Engineer: The target is a DUF192 domain-containing protein from Bacillales: MEISLPFEIKVADSYWARLKGLLFYKKPFTDEGLLITRCKSVHMFFMRFPIDVVFLDHSNKVVRAIPNLKPWKVVPPIPNADSALELPIGTIVKNHITEGDTIKL

The starting nanobody, numbered sequentially, is: EVQLVESGGGLVQPGGSLRLSCTASGMIPRIPFMGWYRQAPGNQRELAATISSGGSTYYADSVKGRFTISRDKNTVYLQMNSLKPEDTAVYYCHLLNVLRGRNYIMYWGQGTQVTVSS

Predicted structure:
């Protein structure tokens, strides 16, 4: 199904996000998400709180939904993933996001 | 490319100590994490300890207070004290290169067996 999220999705596409990541992630996401383009994997090193992660193919179809991804975890490359959508914890459950859904971005 | 060479595993009695080392060579990223994962038989590989280039450390709860990770440039050391049978595993050195956003490349050592048995 097609899912619209009730908050802004920002795009991260530079190495500056890596340096700012420690500062940016000092407190939980609340009303925004982060789309990492050309991304098949996610690390949570130095994260201070869990997040939800949704991997999308090139058509923004969900190929993997990972709720409650905890600090210090990694997600190895997901087959057919083209981007990773990082969301506030609970977003996957609240919006019933599952594999095969399309995220309206 | 990065290569990791490990040493220091072996057989030790409960309560004993071992020291693992791992040296990275090749194209070393500016801000890498280096450390140790471990994998017991029948289990998934899990992070035991890691250290950043700036010296910040992480320890899994199961090893905190017993293991100490340290780093000298491209070599990391894991001092394992008060070893328990549950610490028996293959220990894999890792280097994680952080890329754009939360993307990453992980490099692995060959693994070294640590066996804690009486």
């Amino acid at each position: 199904m097609e899912i619209s999220l009730p908050f802004e999705i920002k795009v991260a596409d530079s190495y500056w996000a890596r340096l700012k990541g420690l500062l940016f992630y000092k407190k939980p996401f609340t009303d925004e998400g982060l789309l990492i383009t050309r991304c098949k994997s996610v690390h949570m090193f130095f994260m201070r709180f869990p997040i939800d992660v949704v991997f999308l193919d090139h058509s923004n179809k969900v190929v993997r939904a990972i709720p409650n991804l905890k600090p210090w975890k990694v997600v190895p490359p997901i087959p057919n993933a083209d981007s990773a959508l990082e969301l506030p914890i609970g977003t996957i459950v609240k919006n019933h996001i599952t594999e095969g859904d399309t995220i309206k971005l | 490319e990065v290569q990791l060479v490990e040493s220091g595993g072996g057989l030790v009695q409960p309560g004993g100590s071992l020291r693992l080392s791992c040296t990275a060579s090749g194209m070393i990223p500016r801000i890498p994490f280096m450390g140790w994962y471990r994998q017991a038989p029948g289990n998934q590989r899990e992070l035991a300890a890691t250290i950043s280039s700036g010296g910040s450390t992480y320890y899994a709860d199961s090893v905190k207070g017993r293991f100490t990770i340290s780093r000298d440039k491209n070599t990391v050391y894991l001092q394992m004290n008060s070893l328990k049978p549950e610490d028996t595993a293959v220990y894999y050195c890792h280097l994680l290169n952080v890329l754009r956003g939360r993307n990453y490349i992980m490099y692995w050592g060959q693994g070294t067996q640590v066996t804690v048995s009486s």

Analyst: All structures and binding changes here are computed predictions, not experimental observations.

Engineer: The first step changes the nanobody's I to V at position 31, F to I at 33 and Y to K at 104. What do the original residues touch?

Analyst: I31 has no lasting contact, F33 rests on the target's F45 and F46, and Y104 lies against its S41, V42, H43, V74 and V75. The variant scores far below the start, with no reliable placement on the target. Losing two aromatic contacts at once may be responsible.

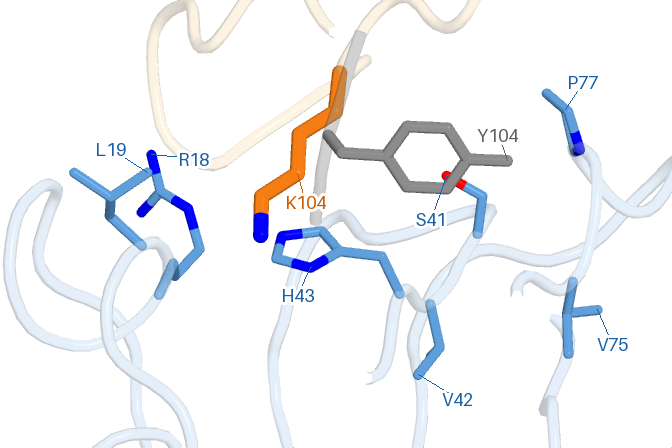
Y to K at position 104 near the target's S41, H43 and V75, with the old side chain gray, the new orange and target residues blue. Each close-up shows one of several predicted models, with close polar atoms joined by dashes; the text goes by what most predictions agree on, which may be fewer bonds.

Engineer: What about F to P at position 33, S to K at 52, G to A at 101 and R to H at 102?

Analyst: F33 and S52 share the target's F46, while G101 only grazes the surface. R102 forms a salt bridge with the target's E86 and a backbone hydrogen bond with H43. This set is predicted to impair binding severely, and its position is uncertain. Histidine, shorter and mostly uncharged, would struggle to keep the salt bridge, though any replacement could contribute.

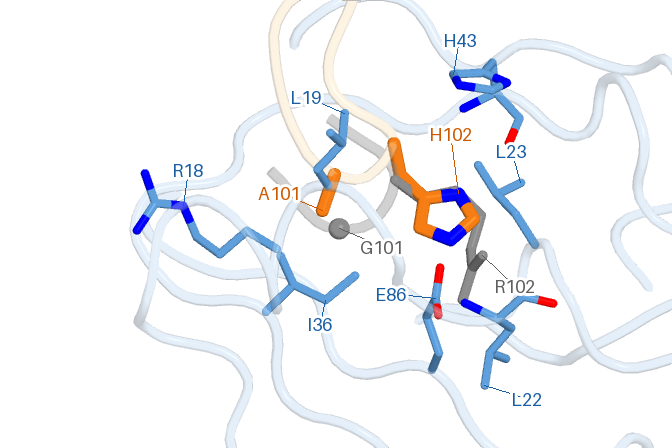
R to H at position 102 and G to A at 101, near the target's I36, H43 and E86.

Engineer: Next come F to Y at position 33, S to T at 52, N to R at 97 and L to F at 99.

Analyst: F33 and S52 meet the target's phenylalanines, L99 brushes its R18, and N97 has no stable partner. The design ranks lower than the start. Y33 keeps F45 and F46 and adds the target's H43, T52 keeps F46, and neither R97 nor F99 holds a contact. Those contacts don't explain the drop.

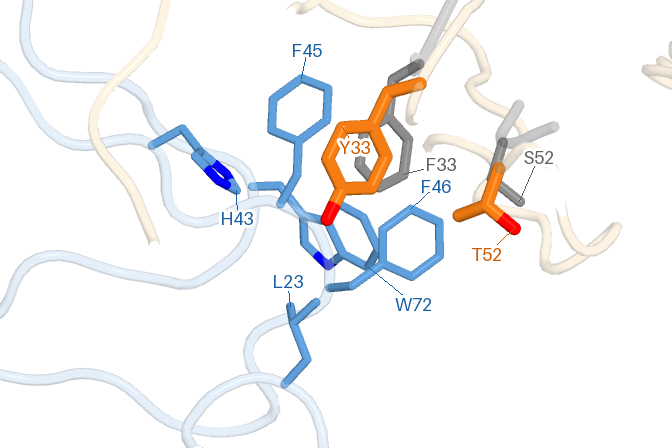
F to Y at position 33 and S to T at 52, beside the target's H43, F45 and F46.

Engineer: And V to Q at position 98 alone?

Analyst: V98, in CDR3, leans on the target's H43. The replacement is predicted to improve binding and becomes the running best. Q98 keeps that contact and adds hydrogen bonds to H43 and, through backbone, the target's R18. Elsewhere, the nanobody's Y37 reaches F45 and its Y104 gains a backbone bond to S41. An amide probably suits the polar histidine ring better than valine, whose side chain cannot hydrogen-bond.

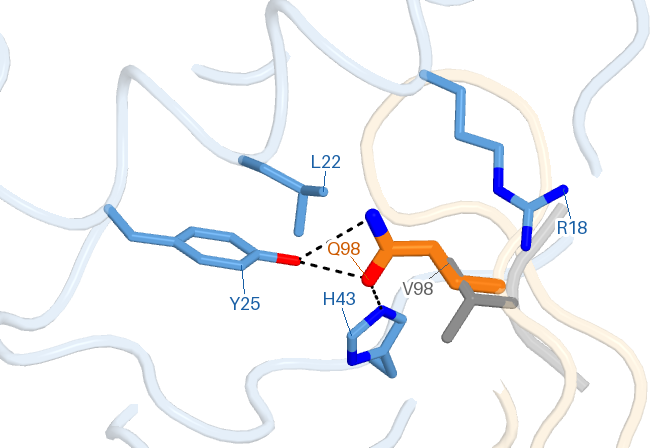
V to Q at position 98, with the target's R18 and H43.

Engineer: From there, what does G to Y at position 101 do?

Analyst: G101 skims the target's A17, G21 and I36. The change is predicted to be neutral, so it isn't kept. The tyrosine covers those three plus A12 and L34. There seems to be room for a ring on this nonpolar patch, but little reward for it.

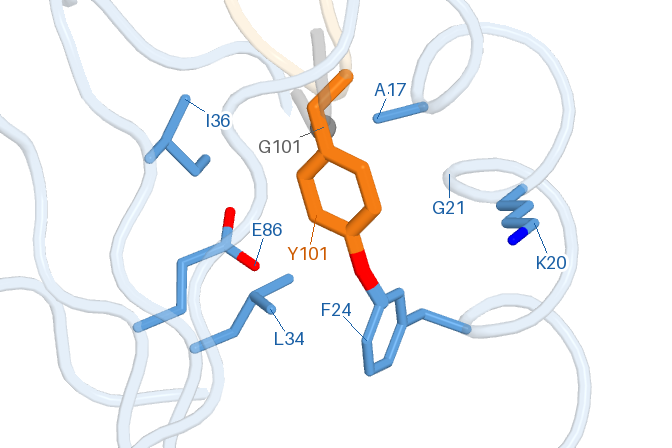
G to Y at position 101, near the target's A17, G21, L34 and I36.

Engineer: Suppose G to Y at position 101 comes with Y to T at 58 and Q to A at 98.

Analyst: G101 makes little contact, Y58 lies on the target's W72, and Q98 bonds to its H43 and R18. This ranks far lower than the running best, without a dependable binding position. Since Y101 alone is neutral, suspicion falls on losing the ring at 58, the amide at 98, or both.

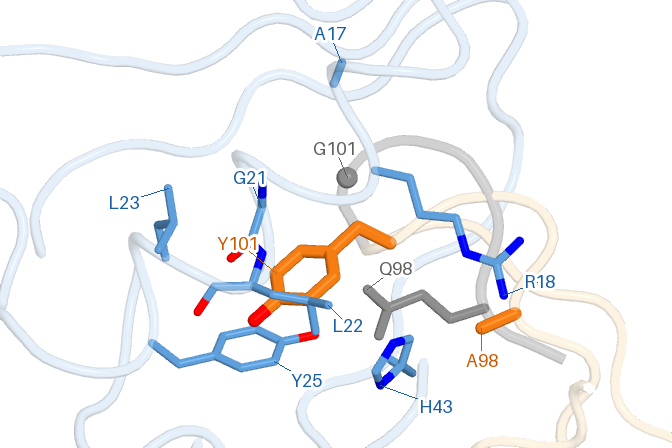
G to Y at position 101 and Q to A at 98, overlaid on the earlier pose near the target's R18 and H43.

Engineer: How about I to L at position 31, S to T at 52 and Y to G at 104?

Analyst: I31 has no regular partner and S52 touches the target's F46. Y104 spans the target's S41 to H43, V74 and V75, hydrogen-bonding to the V75 backbone. Predicted binding is much weaker. L31 and T52 behave like their predecessors, but G104 retains only a backbone bond to S41, and the nanobody's R100 loses its bond to T37. A few contacts appear elsewhere, yet the missing tyrosine is the likeliest cause.

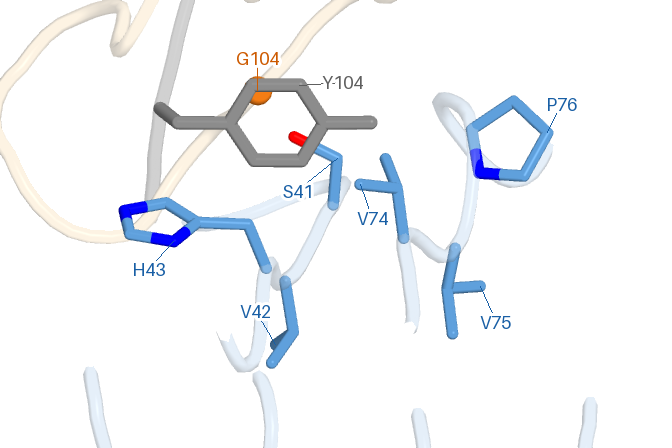
Y to G at position 104, beside the target's S41, V42, H43, V74 and V75.

Engineer: Then T to I at position 50, I to V at 51, L to K at 99 and Y to R at 104?

Analyst: T50 touches the target's F45 and F46, I51 has no persistent contact, L99 grazes R18, and Y104 occupies the same broad patch. The combination is predicted to be strongly deleterious, and no clear pose emerges. Arginine may be a poor stand-in for a ring against valines, though the four effects can't be separated.

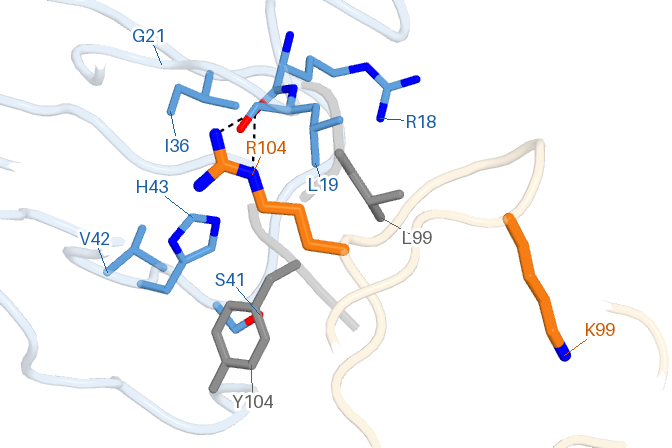
Y to R at position 104 and L to K at 99, with the target's R18, S41 and H43.

Engineer: Take G to D at position 54, Y to H at 58, R to N at 100 and G to Y at 101.

Analyst: G54 and G101 touch little or nothing, and Y58 meets the target's W72. R100 bonds to the backbone of the target's T37 and R38, close to R38's own positive charge. The variant scores above the running best and takes its place. N100 keeps the T37 bond, H58 stays on W72, Y101 covers A12, L34 and I36, and D54 finds no partner. The nanobody's N103 also gains a bond to the R38 backbone. Relief of charge repulsion is plausible, but no step isolates it.

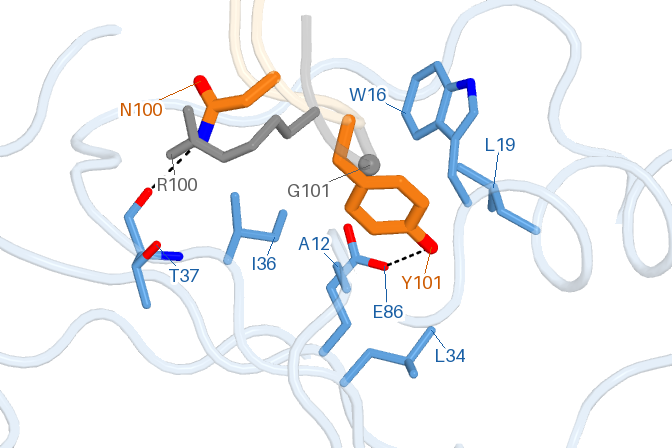
G to Y at position 101 and R to N at 100, near the target's A12, L34, I36 and T37.

Engineer: On that design, what about R to D at position 30, P to Y at 32 and S to L at 56?

Analyst: R30 and P32 in CDR1 have no sustained contact, while S56 in CDR2 touches the target's F46. The nanobody is predicted to bind more tightly, so all three carry forward. L56 reaches both F24 and F46 on the target, whereas D30 and Y32 stay unengaged and Q98 loses its packing against H43. Leucine should suit two phenylalanines better than serine does, although the CDR1 replacements could help indirectly.

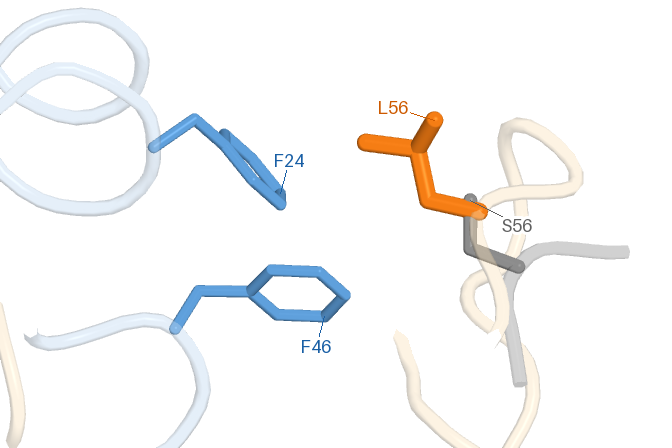
S to L at position 56, with the target's F24 and F46.

Engineer: Now I to N at position 31, Q to V at 98, N to R at 100 and Y to G at 101.

Analyst: In the running best, I31 touches the target's W16, Q98 bonds to H43, N100 bonds to T37, and Y101 spreads over A12, L19, L22, L34, I36 and E86. The result ranks much lower. N31 and R100 hold no contact, V98 touches H43 without bonding, and G101 hardly reaches the surface. The lost hydrogen bonds may matter, but blame can't be assigned singly.

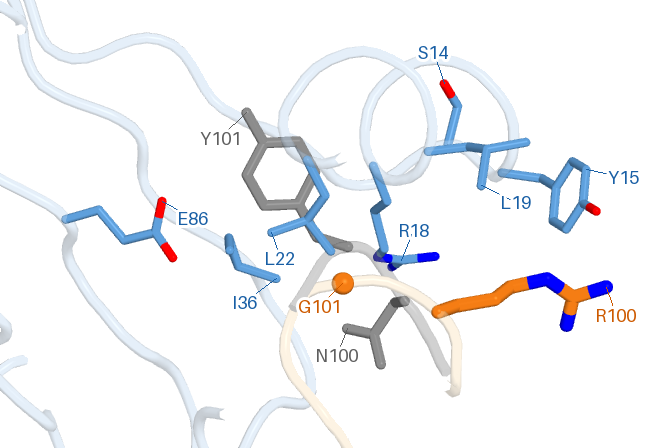
Y to G at position 101 and N to R at 100, near the target's L19, L22, I36 and E86.

Engineer: What happens with F to S at position 33, L to A at 96 and Y to H at 104?

Analyst: F33 and L96 both press on the target's H43 and F45, and Y104 covers its S41 to H43 stretch and nearby valines. This scores far below the running best and has no trustworthy pose. All three side chains shrink, probably removing much of the packing around H43.

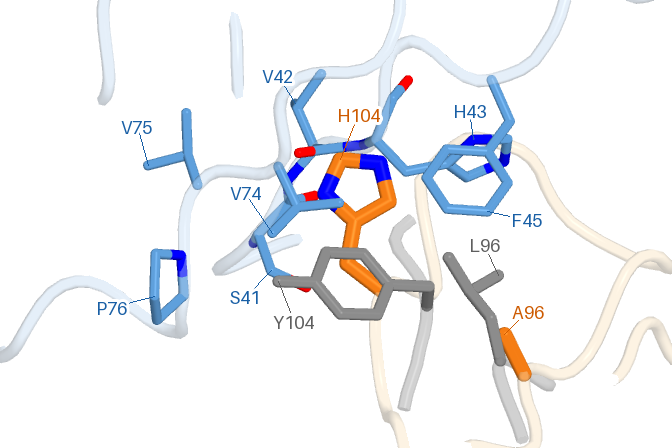
Y to H at position 104 and L to A at 96, overlaid on the earlier pose by the target's H43, F45 and V74.

Engineer: And L to W at position 56, Q to V at 98 and N to F at 103?

Analyst: L56 contacts the target's F24 and F46, Q98 bonds to H43, and N103 bonds to S41 and the R38 backbone. Together they are predicted to impair binding greatly, leaving the placement unresolved. Valine and phenylalanine cannot supply side-chain hydrogen bonds, and tryptophan may crowd its site.

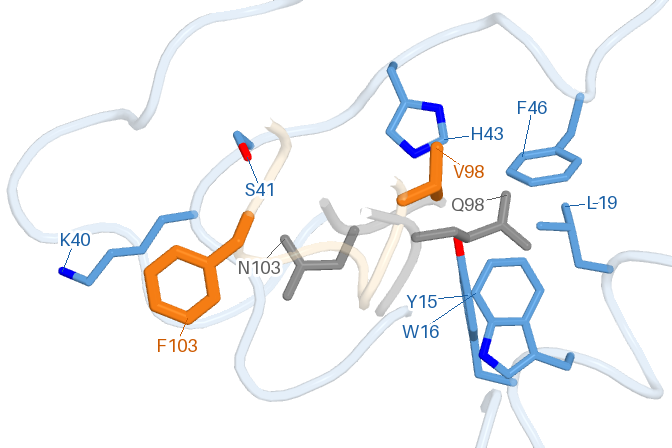
Q to V at position 98 and N to F at 103, near the target's S41 and H43.

Engineer: What of L to Y at position 96 by itself?

Analyst: L96 sits against the target's H43 and F45. This one replacement is predicted to be highly deleterious, with no convincing pose. The space probably fits leucine but not a longer, rigid ring tipped with a hydroxyl.

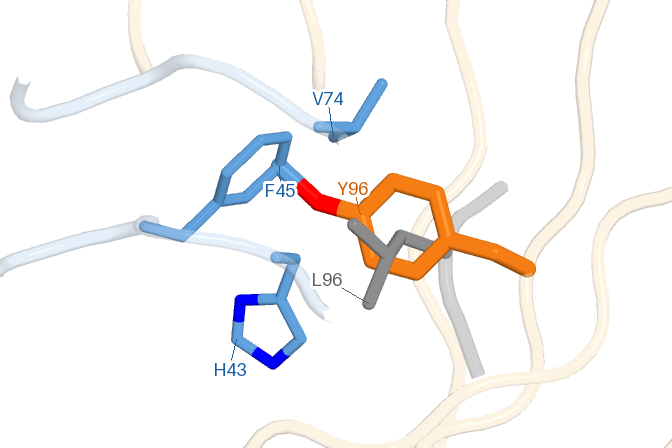
L to Y at position 96, with the target's H43, F45 and V74.

Engineer: Consider F to L at position 33, L to I at 96 and R to N at 102.

Analyst: F33 and L96 share the target's H43 and F45, while R102 touches H43 and M47 and pairs with E86. The design ranks far lower and cannot be placed reliably. Asparagine forfeits the charge pair, and the two milder replacements may disturb a close fit.

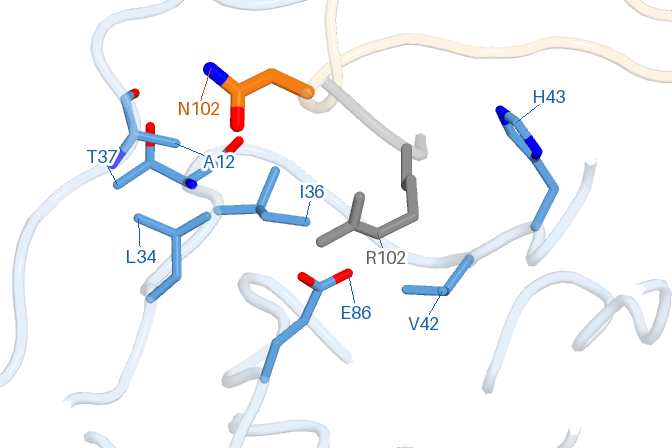
R to N at position 102, overlaid on the earlier pose near the target's H43 and E86.

Engineer: How do H to R at position 94, N to R at 100 and R to P at 102 fare?

Analyst: H94 touches the target's F45, N100 bonds to T37, and R102 holds E86 and the H43 backbone. They are predicted to weaken binding sharply, and the pose is uncertain. Proline has neither a charge nor a backbone NH, making it a likely contributor alongside the two new arginines.

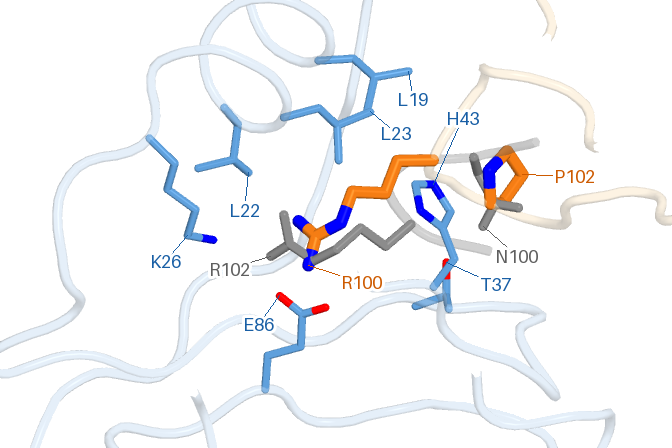
R to P at position 102 and N to R at 100, overlaid on the earlier pose near the target's T37, H43 and E86.

Engineer: And Y to A at position 101?

Analyst: Y101 covers the target's nonpolar patch around L19, L34 and I36. The variant scores about level with the running best, which stays. A101 touches only I36, while the nanobody's R102 gains the target's Y25 and its L56 loses F24. Again, the ring's broad contact seems to add little.

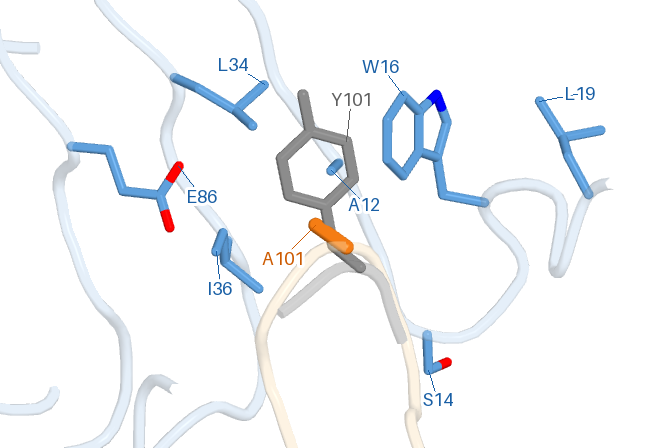
Y to A at position 101, near the target's A12, L19, L34 and I36.

Engineer: Which design comes out best overall?

Analyst: The one carrying D30, Y32, D54, L56, H58, Q98, N100 and Y101. It ranks far higher than the start, with a confidently predicted interface: EVQLVESGGGLVQPGGSLRLSCTASGMIPDIYFMGWYRQAPGNQRELAATISSDGLTHYADSVKGRFTISRDKNTVYLQMNSLKPEDTAVYYCHLLNQLNYRNYIMYWGQGTQVTVSS

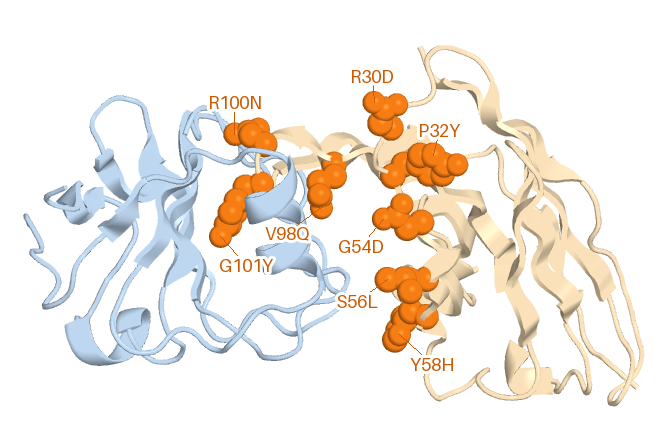
The final complex, with the target pale blue, the nanobody pale orange and side chains that differ from the start as orange spheres.

Engineer: So what does this target want from a binder?

Analyst: The predictions favor close nonpolar packing around the target's H43, F45 and F46, from the nanobody's F33 and L96, with L56 extending to F24 and a ring at 58 against W72. In CDR3 they favor Q98 bonding to H43, neutral amides at 100 and 103 along T37 to S41, R102 paired with E86, and Y104 across H43 and the valines. Position 101 accepts small or large side chains.

The firmest evidence, from single replacements, is for glutamine over valine at 98 and against tyrosine at 96. Grouped replacements suggest also avoiding changes to F33, R102 and Y104, and a positive charge at 100 beside the target's R38.